Engineer: The target is a sigma-70 family RNA polymerase sigma factor from Bacillaceae, possibly just one domain of it.

Target sequence: MTNVRETILEWFYLYSNDVYNFLVYYTCTTDVEDLVQEVFIKAGRGLHSYKNQSSPKTWLFTIARNTAIDKARKKETKISKNSTTFDERFWEQQT

Starting minibinder: SDRFLRAQYAIFKAILTGRVKEMRIEPNDAAGPGRYTVTVTDKDGNRNYVVLSKKDADQIRDLQ

The two are predicted to dock like this:
């Protein structure tokens, strides 16, 4: 078992409800199960870049916010297809 | 909600500790178009499921 895998399991156990509630608040919907999963998968993939510069919860919330923004932009692009060749979805994340 | 988070935790635990016995990904039309049920049975016989988009169901499969 790798340290990354043990860490992500621990963080899910400790923080997944907080991440869920944040995503409900941020997106104004309870349909956030995909986002919760994506947050923890992204956290695992980026854990090697995480150097304890923030608390684990803060880092997870940053990922959650960015994940929700990306999903909202994709939904907006799909809905507004007639008006949007513009949306490059430029978004900087420092992980 | 509590049921989803408990099921997701159990699924992640089985995958990340190498204890998946069986994983099935099946369309779930009752949950809406483009929704899939990911069912994981671990080596102790515990069965858990979550309903996700196809993209996110595939992400769980790729964790194996």
């Amino acid at each position: 078992m790798t340290n990354v895998r043990e860490t992500i399991l621990e963080w899910f156990y400790l923080y997944s409800n907080d991440v869920y509630n944040f995503l409900v608040y941020y997106t104004c919907t309870t349909d956030v199960e995909d986002l919760v999963q994506e947050v923890f998968i992204k956290a695992g993939r980026g854990l090697h870049s995480y150097k304890n510069q923030s608390s684990p919860k803060t880092w997870l919330f940053t990922i959650a916010r960015n994940t929700a923004i990306d999903k909202a932009r994709k939904k907006e692009t799909k809905i507004s297809k007639n008006s949007t060749t513009f949306d490059e979805r430029f978004w900087e994340q420092q992980t | 909600s509590d049921r989803f988070l408990r099921a997701q935790y159990a699924i992640f635990k089985a995958i990340l500790t190498g204890r998946v016995k069986e994983m099935r990904i099946e369309p779930n039309d009752a949950a809406g178009p483009g929704r899939y049920t990911v069912t994981v049975t671990d080596k102790d016989g515990n069965r858990n499921y979550v309903v996700l988009s196809k993209k996110d169901a595939d992400q769980i499969r790729d964790l194996q």

Analyst: Every structure and outcome here is a computed prediction, untested by experiment.

Engineer: Judge the binder mutant with tyrosine 9 to phenylalanine, phenylalanine 12 to tryptophan, glutamine 59 to phenylalanine and isoleucine 60 to threonine. Does binding drop?

Analyst: Yes, predicted binding drops sharply. In the starting binder, Tyr9 and Phe12 on the first helix both rest on target Phe12, while Gln59 and Ile60 on the second meet target Ile41 and Gln37. The mutant has no reliable placement, so no single substitution can be blamed. The starting design remains the incumbent.

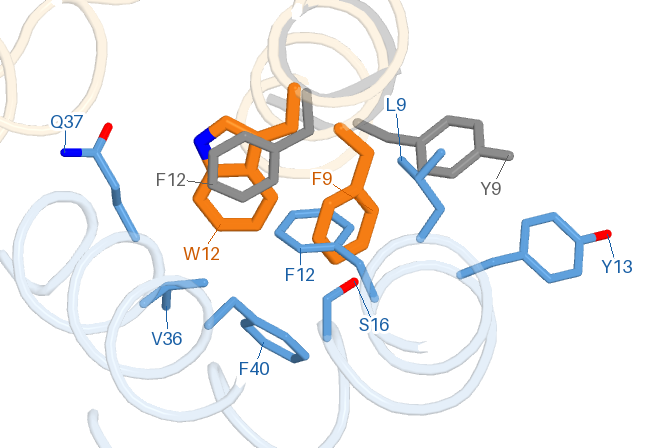
Binder phenylalanine 12 to tryptophan and tyrosine 9 to phenylalanine, overlaid on the starting pose near target Phe12, Tyr13 and Gln37, with old side chains gray, new ones orange and target residues blue. Throughout, dashed lines are the polar contacts of just the one model drawn; the text counts only contacts that most of the models share.

Engineer: How would you describe the impact of leucine 16 to phenylalanine?

Analyst: Strongly positive, by prediction. On the binder's first helix, Leu16 lies against target Arg5 and Leu9. Phenylalanine keeps both and reaches Ile8, probably because its broad ring covers more of this greasy patch. Binder Leu63 also gains a backbone hydrogen bond to target Arg5, though binder Phe12 loses touch with target Gln37. This becomes the incumbent.

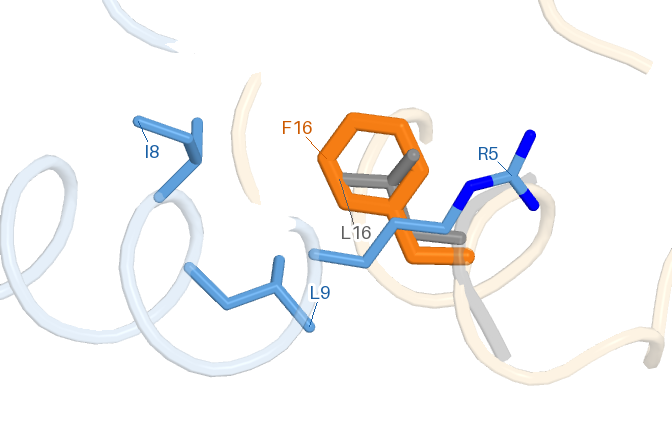
Binder leucine 16 to phenylalanine, with target Arg5, Ile8 and Leu9.

Engineer: Is binding lower or higher after glutamine 8 to leucine?

Analyst: Much lower, the predictions say. Leucine keeps this first-helix position's contact with target Phe12 and adds Gln37. Binder Asp56 also settles against target Gln37, while binder Gln59 leaves target Ile41. Those shifts don't readily explain so large a loss. Gln8 stays.

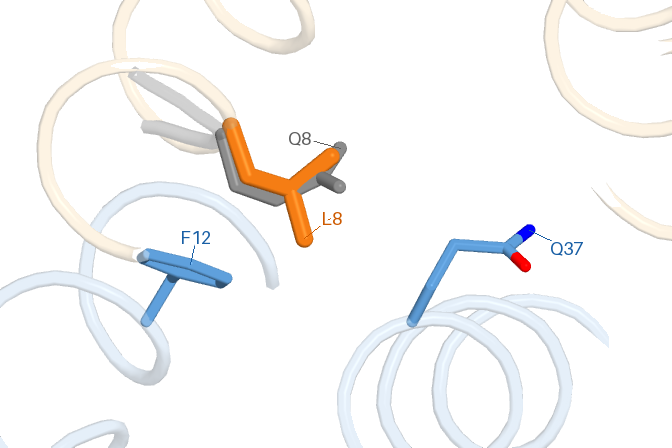
Binder glutamine 8 to leucine, with target Phe12 and Gln37.

Engineer: Any binding benefit from aspartate 2 to glutamine?

Analyst: No benefit or harm is predicted. Binder Asp2, at the start of the first helix, has no lasting contact, and glutamine only grazes target Asn17. The position seems too peripheral for this change to matter, and the incumbent stands.

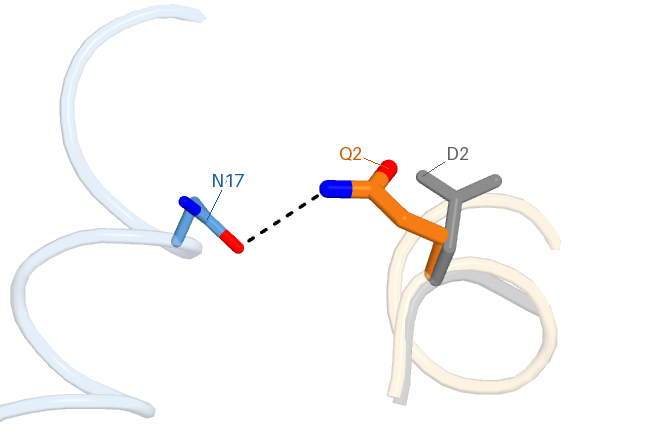
Binder aspartate 2 to glutamine, with target Asn17.

Engineer: Does the aspartate 56 to glutamate mutant bind less or more avidly than the incumbent?

Analyst: More avidly, as modelled. Either residue on the binder's second helix presses on target Asp34, makes a backbone hydrogen bond to Gln37, and puts negative charge near the acidic Asp34 and Glu38. The differences lie nearby: binder Gln8 and Gln59 gain hydrogen bonds to target Gln37, binder Leu52 meets target Glu33, and Gln59 gives up its packing on target Ile41. The longer side chain may let its neighbours settle better. Glu56 is carried forward.

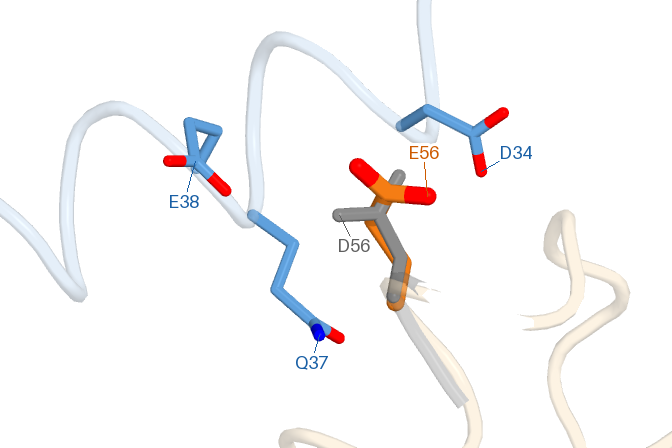
Binder aspartate 56 to glutamate, with target Asp34, Gln37 and Glu38.

Engineer: Could you check whether lysine 13 to alanine gives the target a stronger partner?

Analyst: An equivalent one is expected. Both side chains touch target Leu9 from the binder's first helix, which suggests that lysine's long reach and charge add little. The incumbent keeps Lys13.

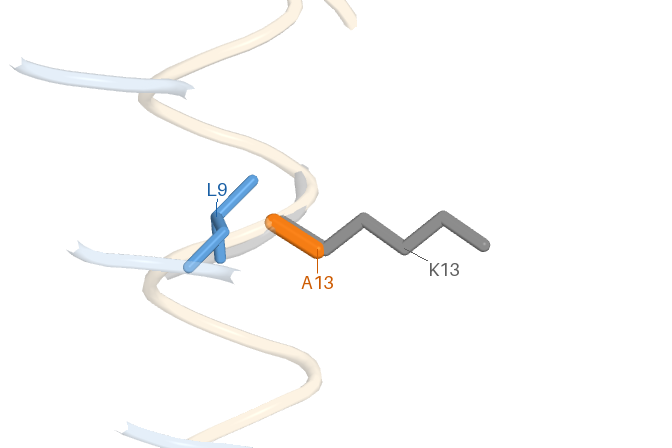
Binder lysine 13 to alanine, with target Leu9.

Engineer: Take tyrosine 9 to valine, lysine 13 to serine, isoleucine 15 to valine and isoleucine 60 to glutamate. Does binding fall?

Analyst: Yes, computed binding falls steeply, and the binder sits differently. Its Tyr9 covers target Leu9, Phe12 and Tyr13, whereas valine merely brushes Tyr13. Binder positions 13 and 60 lose target Leu9 and Gln37 respectively, and position 15 loses its faint touch on Arg5. Stripping away so much nonpolar surface plausibly unseats the binder. None of these is kept.

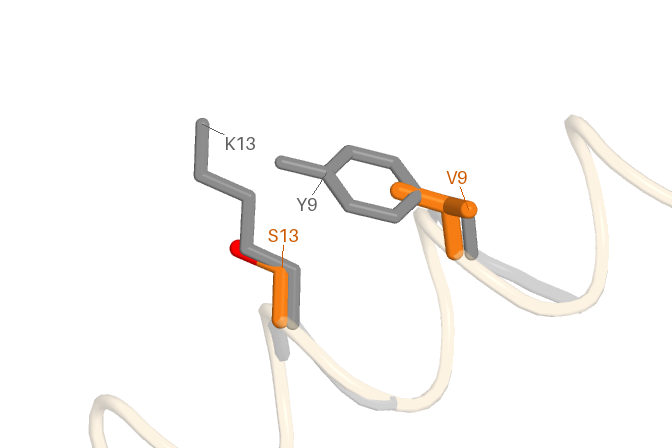
Binder tyrosine 9 to valine and lysine 13 to serine, with the old binder overlaid on the new pose and no target residue close enough to draw.

Engineer: What is the impact of glutamine 8 to methionine, tyrosine 9 to tryptophan, phenylalanine 12 to tyrosine and serine 53 to glycine?

Analyst: Negative, most likely, going by the predictions. Binder Met8 stays on target Phe12 but loses the hydrogen bond to Gln37. Binder Trp9 keeps tyrosine's packing and adds a hydrogen bond to the backbone of target Leu9. Binder Tyr12 trades contact with target Ile41 for a hydrogen bond to Gln37. On the binder's third strand, Gly53 holds target Asp34 by the backbone alone, and binder Ile60 slips off target Gln37. The losses apparently outweigh the gains, though their shares are unknown. The incumbent holds.

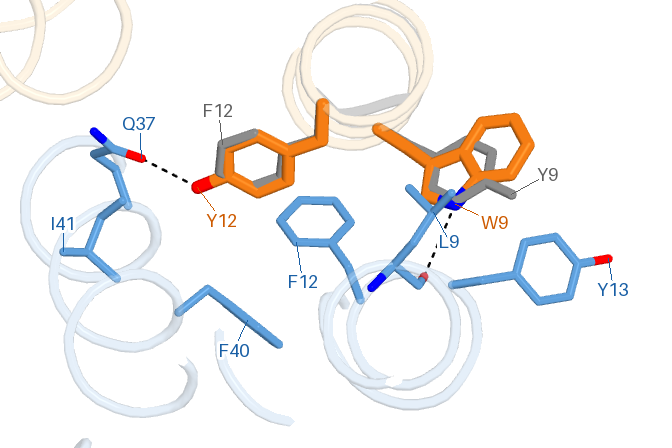
Binder phenylalanine 12 to tyrosine and tyrosine 9 to tryptophan, with target Leu9, Phe12, Tyr13, Gln37 and Ile41.

Engineer: Does threonine 39 to tyrosine leave binding lower or higher?

Analyst: Far lower, in the prediction, with no dependable pose. Binder Thr39, on the second strand, makes no regular contact with the target, so the interface offers no explanation. A bulky ring might disturb the binder's own fold. Thr39 stays.

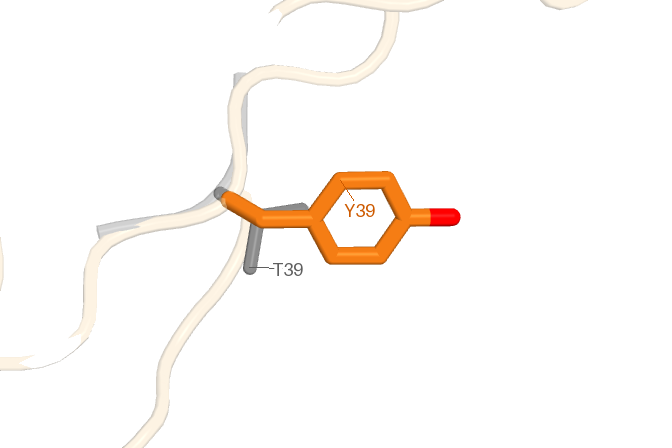
Binder threonine 39 to tyrosine, overlaid on the incumbent's pose, with no target residue near enough to draw.

Engineer: Any gain from leucine 5 to phenylalanine, phenylalanine 12 to histidine, leucine 52 to valine and glutamine 59 to isoleucine?

Analyst: None. The set is a major predicted liability, with no convincing placement. In the incumbent, Leu5 nestles against target Ser16, Asn17 and Tyr20, Phe12 against target Phe12 and Ile41, and Leu52 against target Glu33 and Asp34. Binder Gln59 hydrogen bonds to target Gln37 and Glu38, which isoleucine's side chain cannot do. Histidine also brings polarity to a nonpolar contact. Any of these could contribute, and all are dropped.

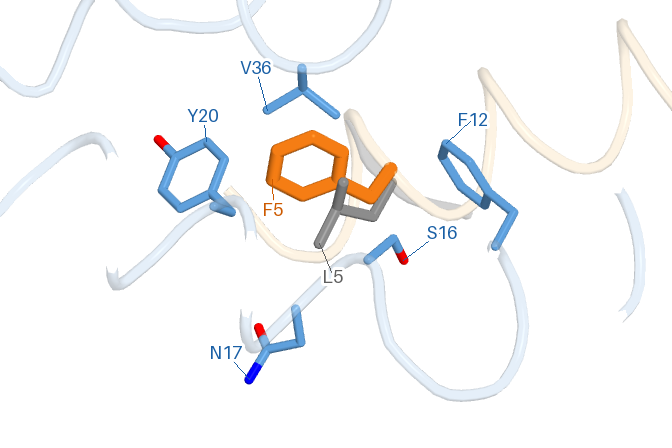
Binder leucine 5 to phenylalanine, overlaid on the incumbent's pose near target Ser16, Asn17 and Tyr20.

Engineer: Would the arginine 19 to lysine mutant bind less or more avidly?

Analyst: It is predicted to bind far less avidly. The charge is conserved, and neither residue in this binder loop holds a contact with the target, so the contacts leave the result unexplained. Arg19 is retained.

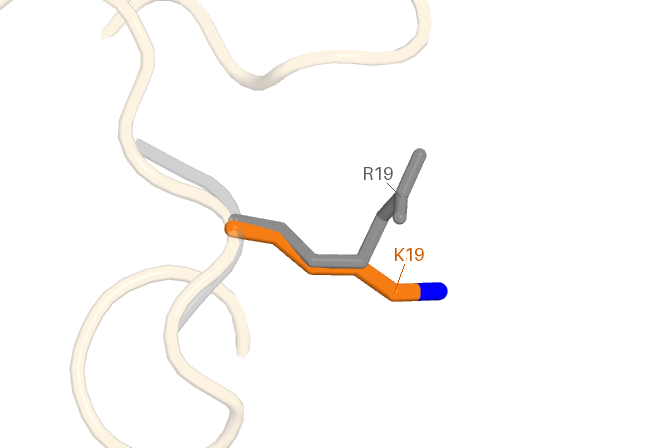
Binder arginine 19 to lysine, with no target residue within drawing range.

Engineer: Do phenylalanine 4 to valine, phenylalanine 12 to histidine, phenylalanine 16 to leucine and arginine 35 to phenylalanine together make a stronger partner?

Analyst: No, a much weaker one is expected, with no settled pose. The binder gives up the ring at position 4 that lies on target Glu33 and Val36, makes position 12 more polar and reverses the gain at 16. It also loses Arg35, which forms salt bridges from the second strand to target Asp31 and Asp34. Nonpolar packing and charge pairing probably both suffer. The incumbent is unchanged.

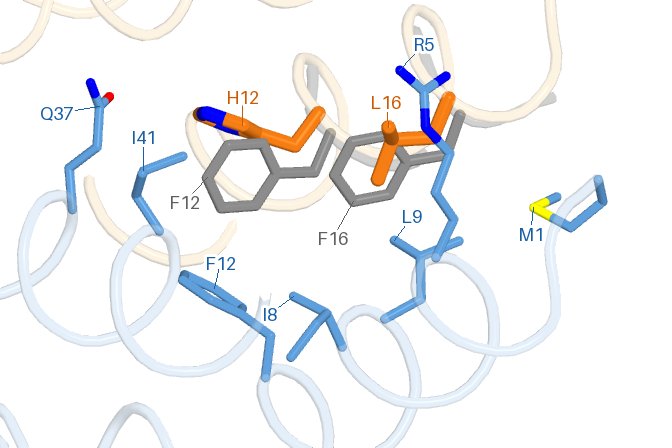
Binder phenylalanine 12 to histidine and phenylalanine 16 to leucine, overlaid on the incumbent's pose near target Arg5, Ile8, Leu9, Phe12 and Ile41.

Engineer: Judge leucine 5 to alanine, phenylalanine 16 to glycine, lysine 55 to arginine and leucine 63 to threonine. Does binding drop?

Analyst: Yes, heavily, in the predictions, and the binder finds no trustworthy position. Its Leu5 and Phe16 pack at opposite ends of the first helix, and Leu63 leans on target Ile41. Shrinking them likely removes much of the grip, and glycine can loosen a helix. Binder Lys55 only skims target Glu38, and arginine's effect can't be separated out. Nothing carries forward.

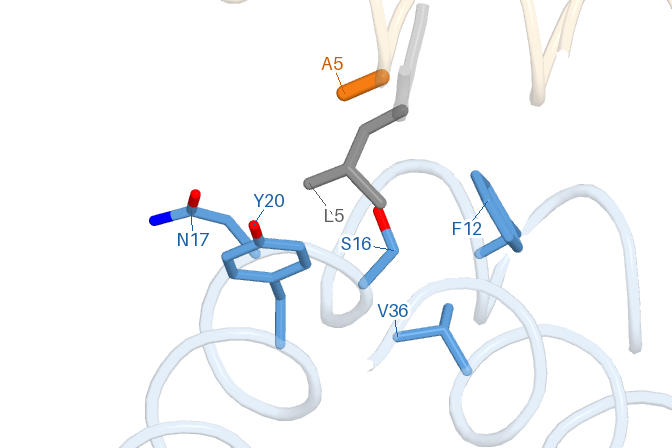
Binder leucine 5 to alanine, overlaid on the incumbent's pose near target Ser16, Asn17 and Tyr20.

Engineer: How would you describe the effect of serine 53 to tyrosine?

Analyst: Negligible, as computed. Binder Ser53 hydrogen bonds to target Asp34 through both backbone and side chain. Tyrosine keeps the backbone bond and packs against Asp34 in place of the other, apparently an even trade. The incumbent keeps serine.

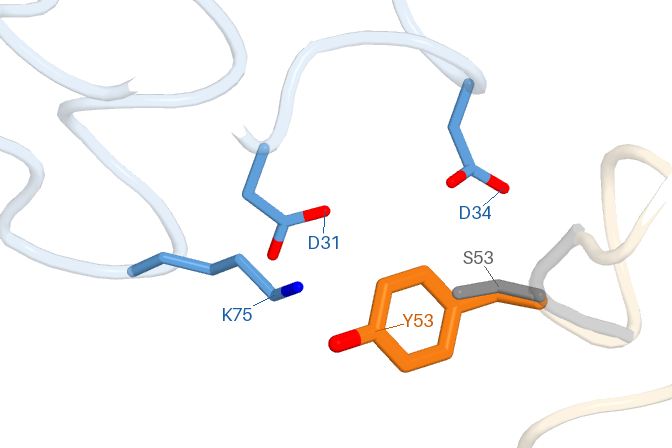
Binder serine 53 to tyrosine, with target Asp31, Asp34 and Lys75.

Engineer: Is binding lower or higher with leucine 5 to phenylalanine, arginine 35 to glutamine, lysine 55 to tryptophan and glutamate 56 to leucine?

Analyst: Predicted binding is much lower, and the placement is uncertain. Leucine removes the binder's negative charge beside target Asp34 and Glu38, but the positive Arg35 and Lys55 also vanish from that acidic stretch. A ring at binder position 5 might crowd target Tyr20, though it is never tried alone. The incumbent remains.

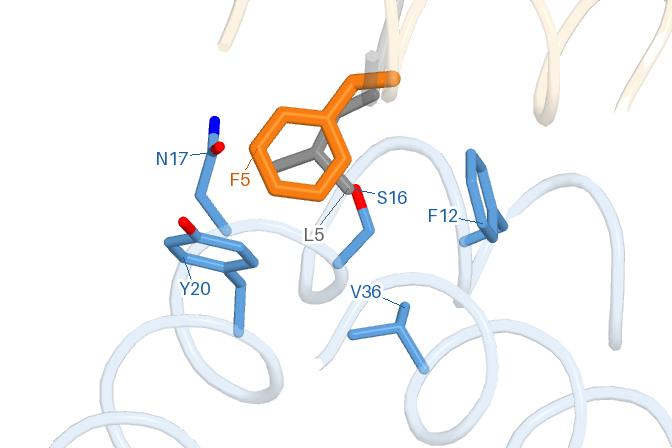
Binder leucine 5 to phenylalanine, with target Phe12, Ser16, Asn17, Tyr20 and Val36.

Engineer: Any benefit from glutamine 8 to arginine?

Analyst: None. The modelled penalty is large, and no credible pose emerges. The incumbent's Gln8 lies on target Phe12 and hydrogen bonds to Gln37. A long, charged side chain may fit poorly there, even with acidic target residues nearby. The substitution is discarded.

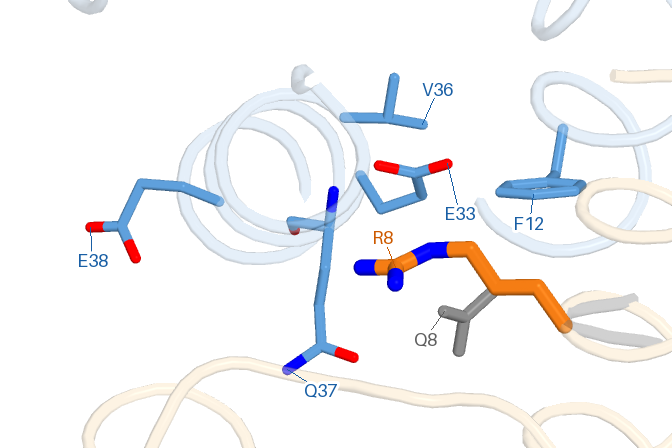
Binder glutamine 8 to arginine, overlaid on the incumbent's pose near target Phe12, Glu33, Gln37 and Glu38.

Engineer: With glutamine 8 to leucine, phenylalanine 12 to tryptophan, lysine 13 to alanine and glutamate 56 to alanine, does the mutant bind less or more avidly?

Analyst: More avidly, by prediction, and it becomes the incumbent. Where binder Phe12 meets target Phe12 and Ile41, tryptophan spans Ile8, Gln37, Phe40 and Ile41, and hydrogen bonds to Gln37. Binder Leu8 stays on target Phe12 but gives up its own bond to Gln37, and Ala13 still touches target Leu9. Binder Ala56 preserves the packing on target Asp34 and the backbone bond to Gln37 without the like charge.

Binder Gln59 regains target Ile41, while binder Phe4, Phe16 and Leu63 lose target Val36, Ile8 and Ile41 respectively. Broader packing and less repulsion could explain the gain, but neither is isolated. Leu8 alone and Trp12 in another combination both fare badly, so context seems to matter.

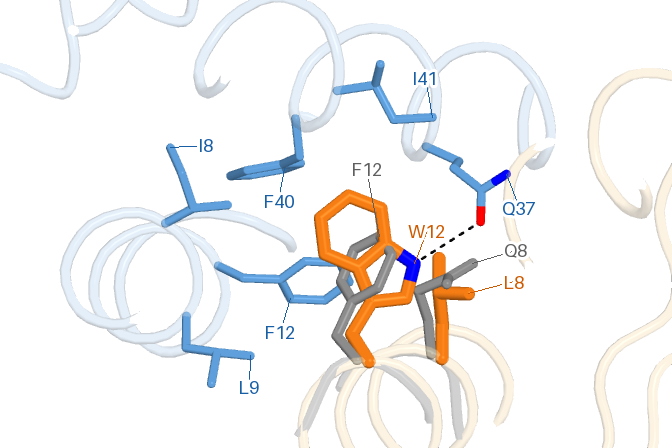
Binder phenylalanine 12 to tryptophan and glutamine 8 to leucine, with target Ile8, Phe12, Gln37, Phe40 and Ile41.

Engineer: Which design is best overall?

Analyst: That one. It differs from the start by Leu8, Trp12, Ala13, Phe16 and Ala56, and is predicted to bind far better, with a confidently modelled interface.

Final sequence: SDRFLRALYAIWAAIFTGRVKEMRIEPNDAAGPGRYTVTVTDKDGNRNYVVLSKKAADQIRDLQ

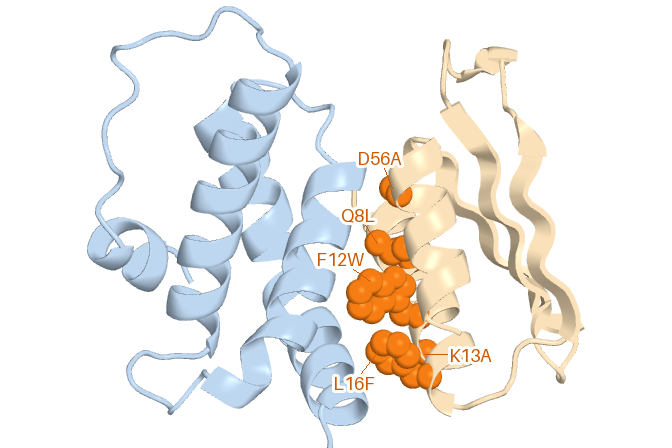
The whole final complex, with the target pale blue, the binder pale orange and side chains that differ from the start as orange spheres.

Engineer: So what does this target want from a binder?

Analyst: The predictions favor large nonpolar side chains along the binder's first helix. The clearest case is phenylalanine at 16, over target Arg5 and Leu9. The best design also has tyrosine at 9 on target Leu9, Phe12 and Tyr13, tryptophan at 12 reaching target Phe40 and Ile41, and leucine at 5 beside target Tyr20.

Along the target's acidic stretch, they favor binder Arg35 for a salt bridge, a backbone hydrogen bond from position 53 to target Asp34, and Gln59 bonding to target Gln37 and Glu38. Position 56 does better with glutamate than aspartate, and takes alanine in the best combination. Binder positions 2, 13 and 53 tolerate the single substitutions tried.

Avoid shrinking the main nonpolar side chains together, putting arginine at binder position 8, or introducing leucine there alone. Keep binder Arg19 and Thr39 too, since the substitutions tried there sharply weaken predicted binding despite lying outside the interface.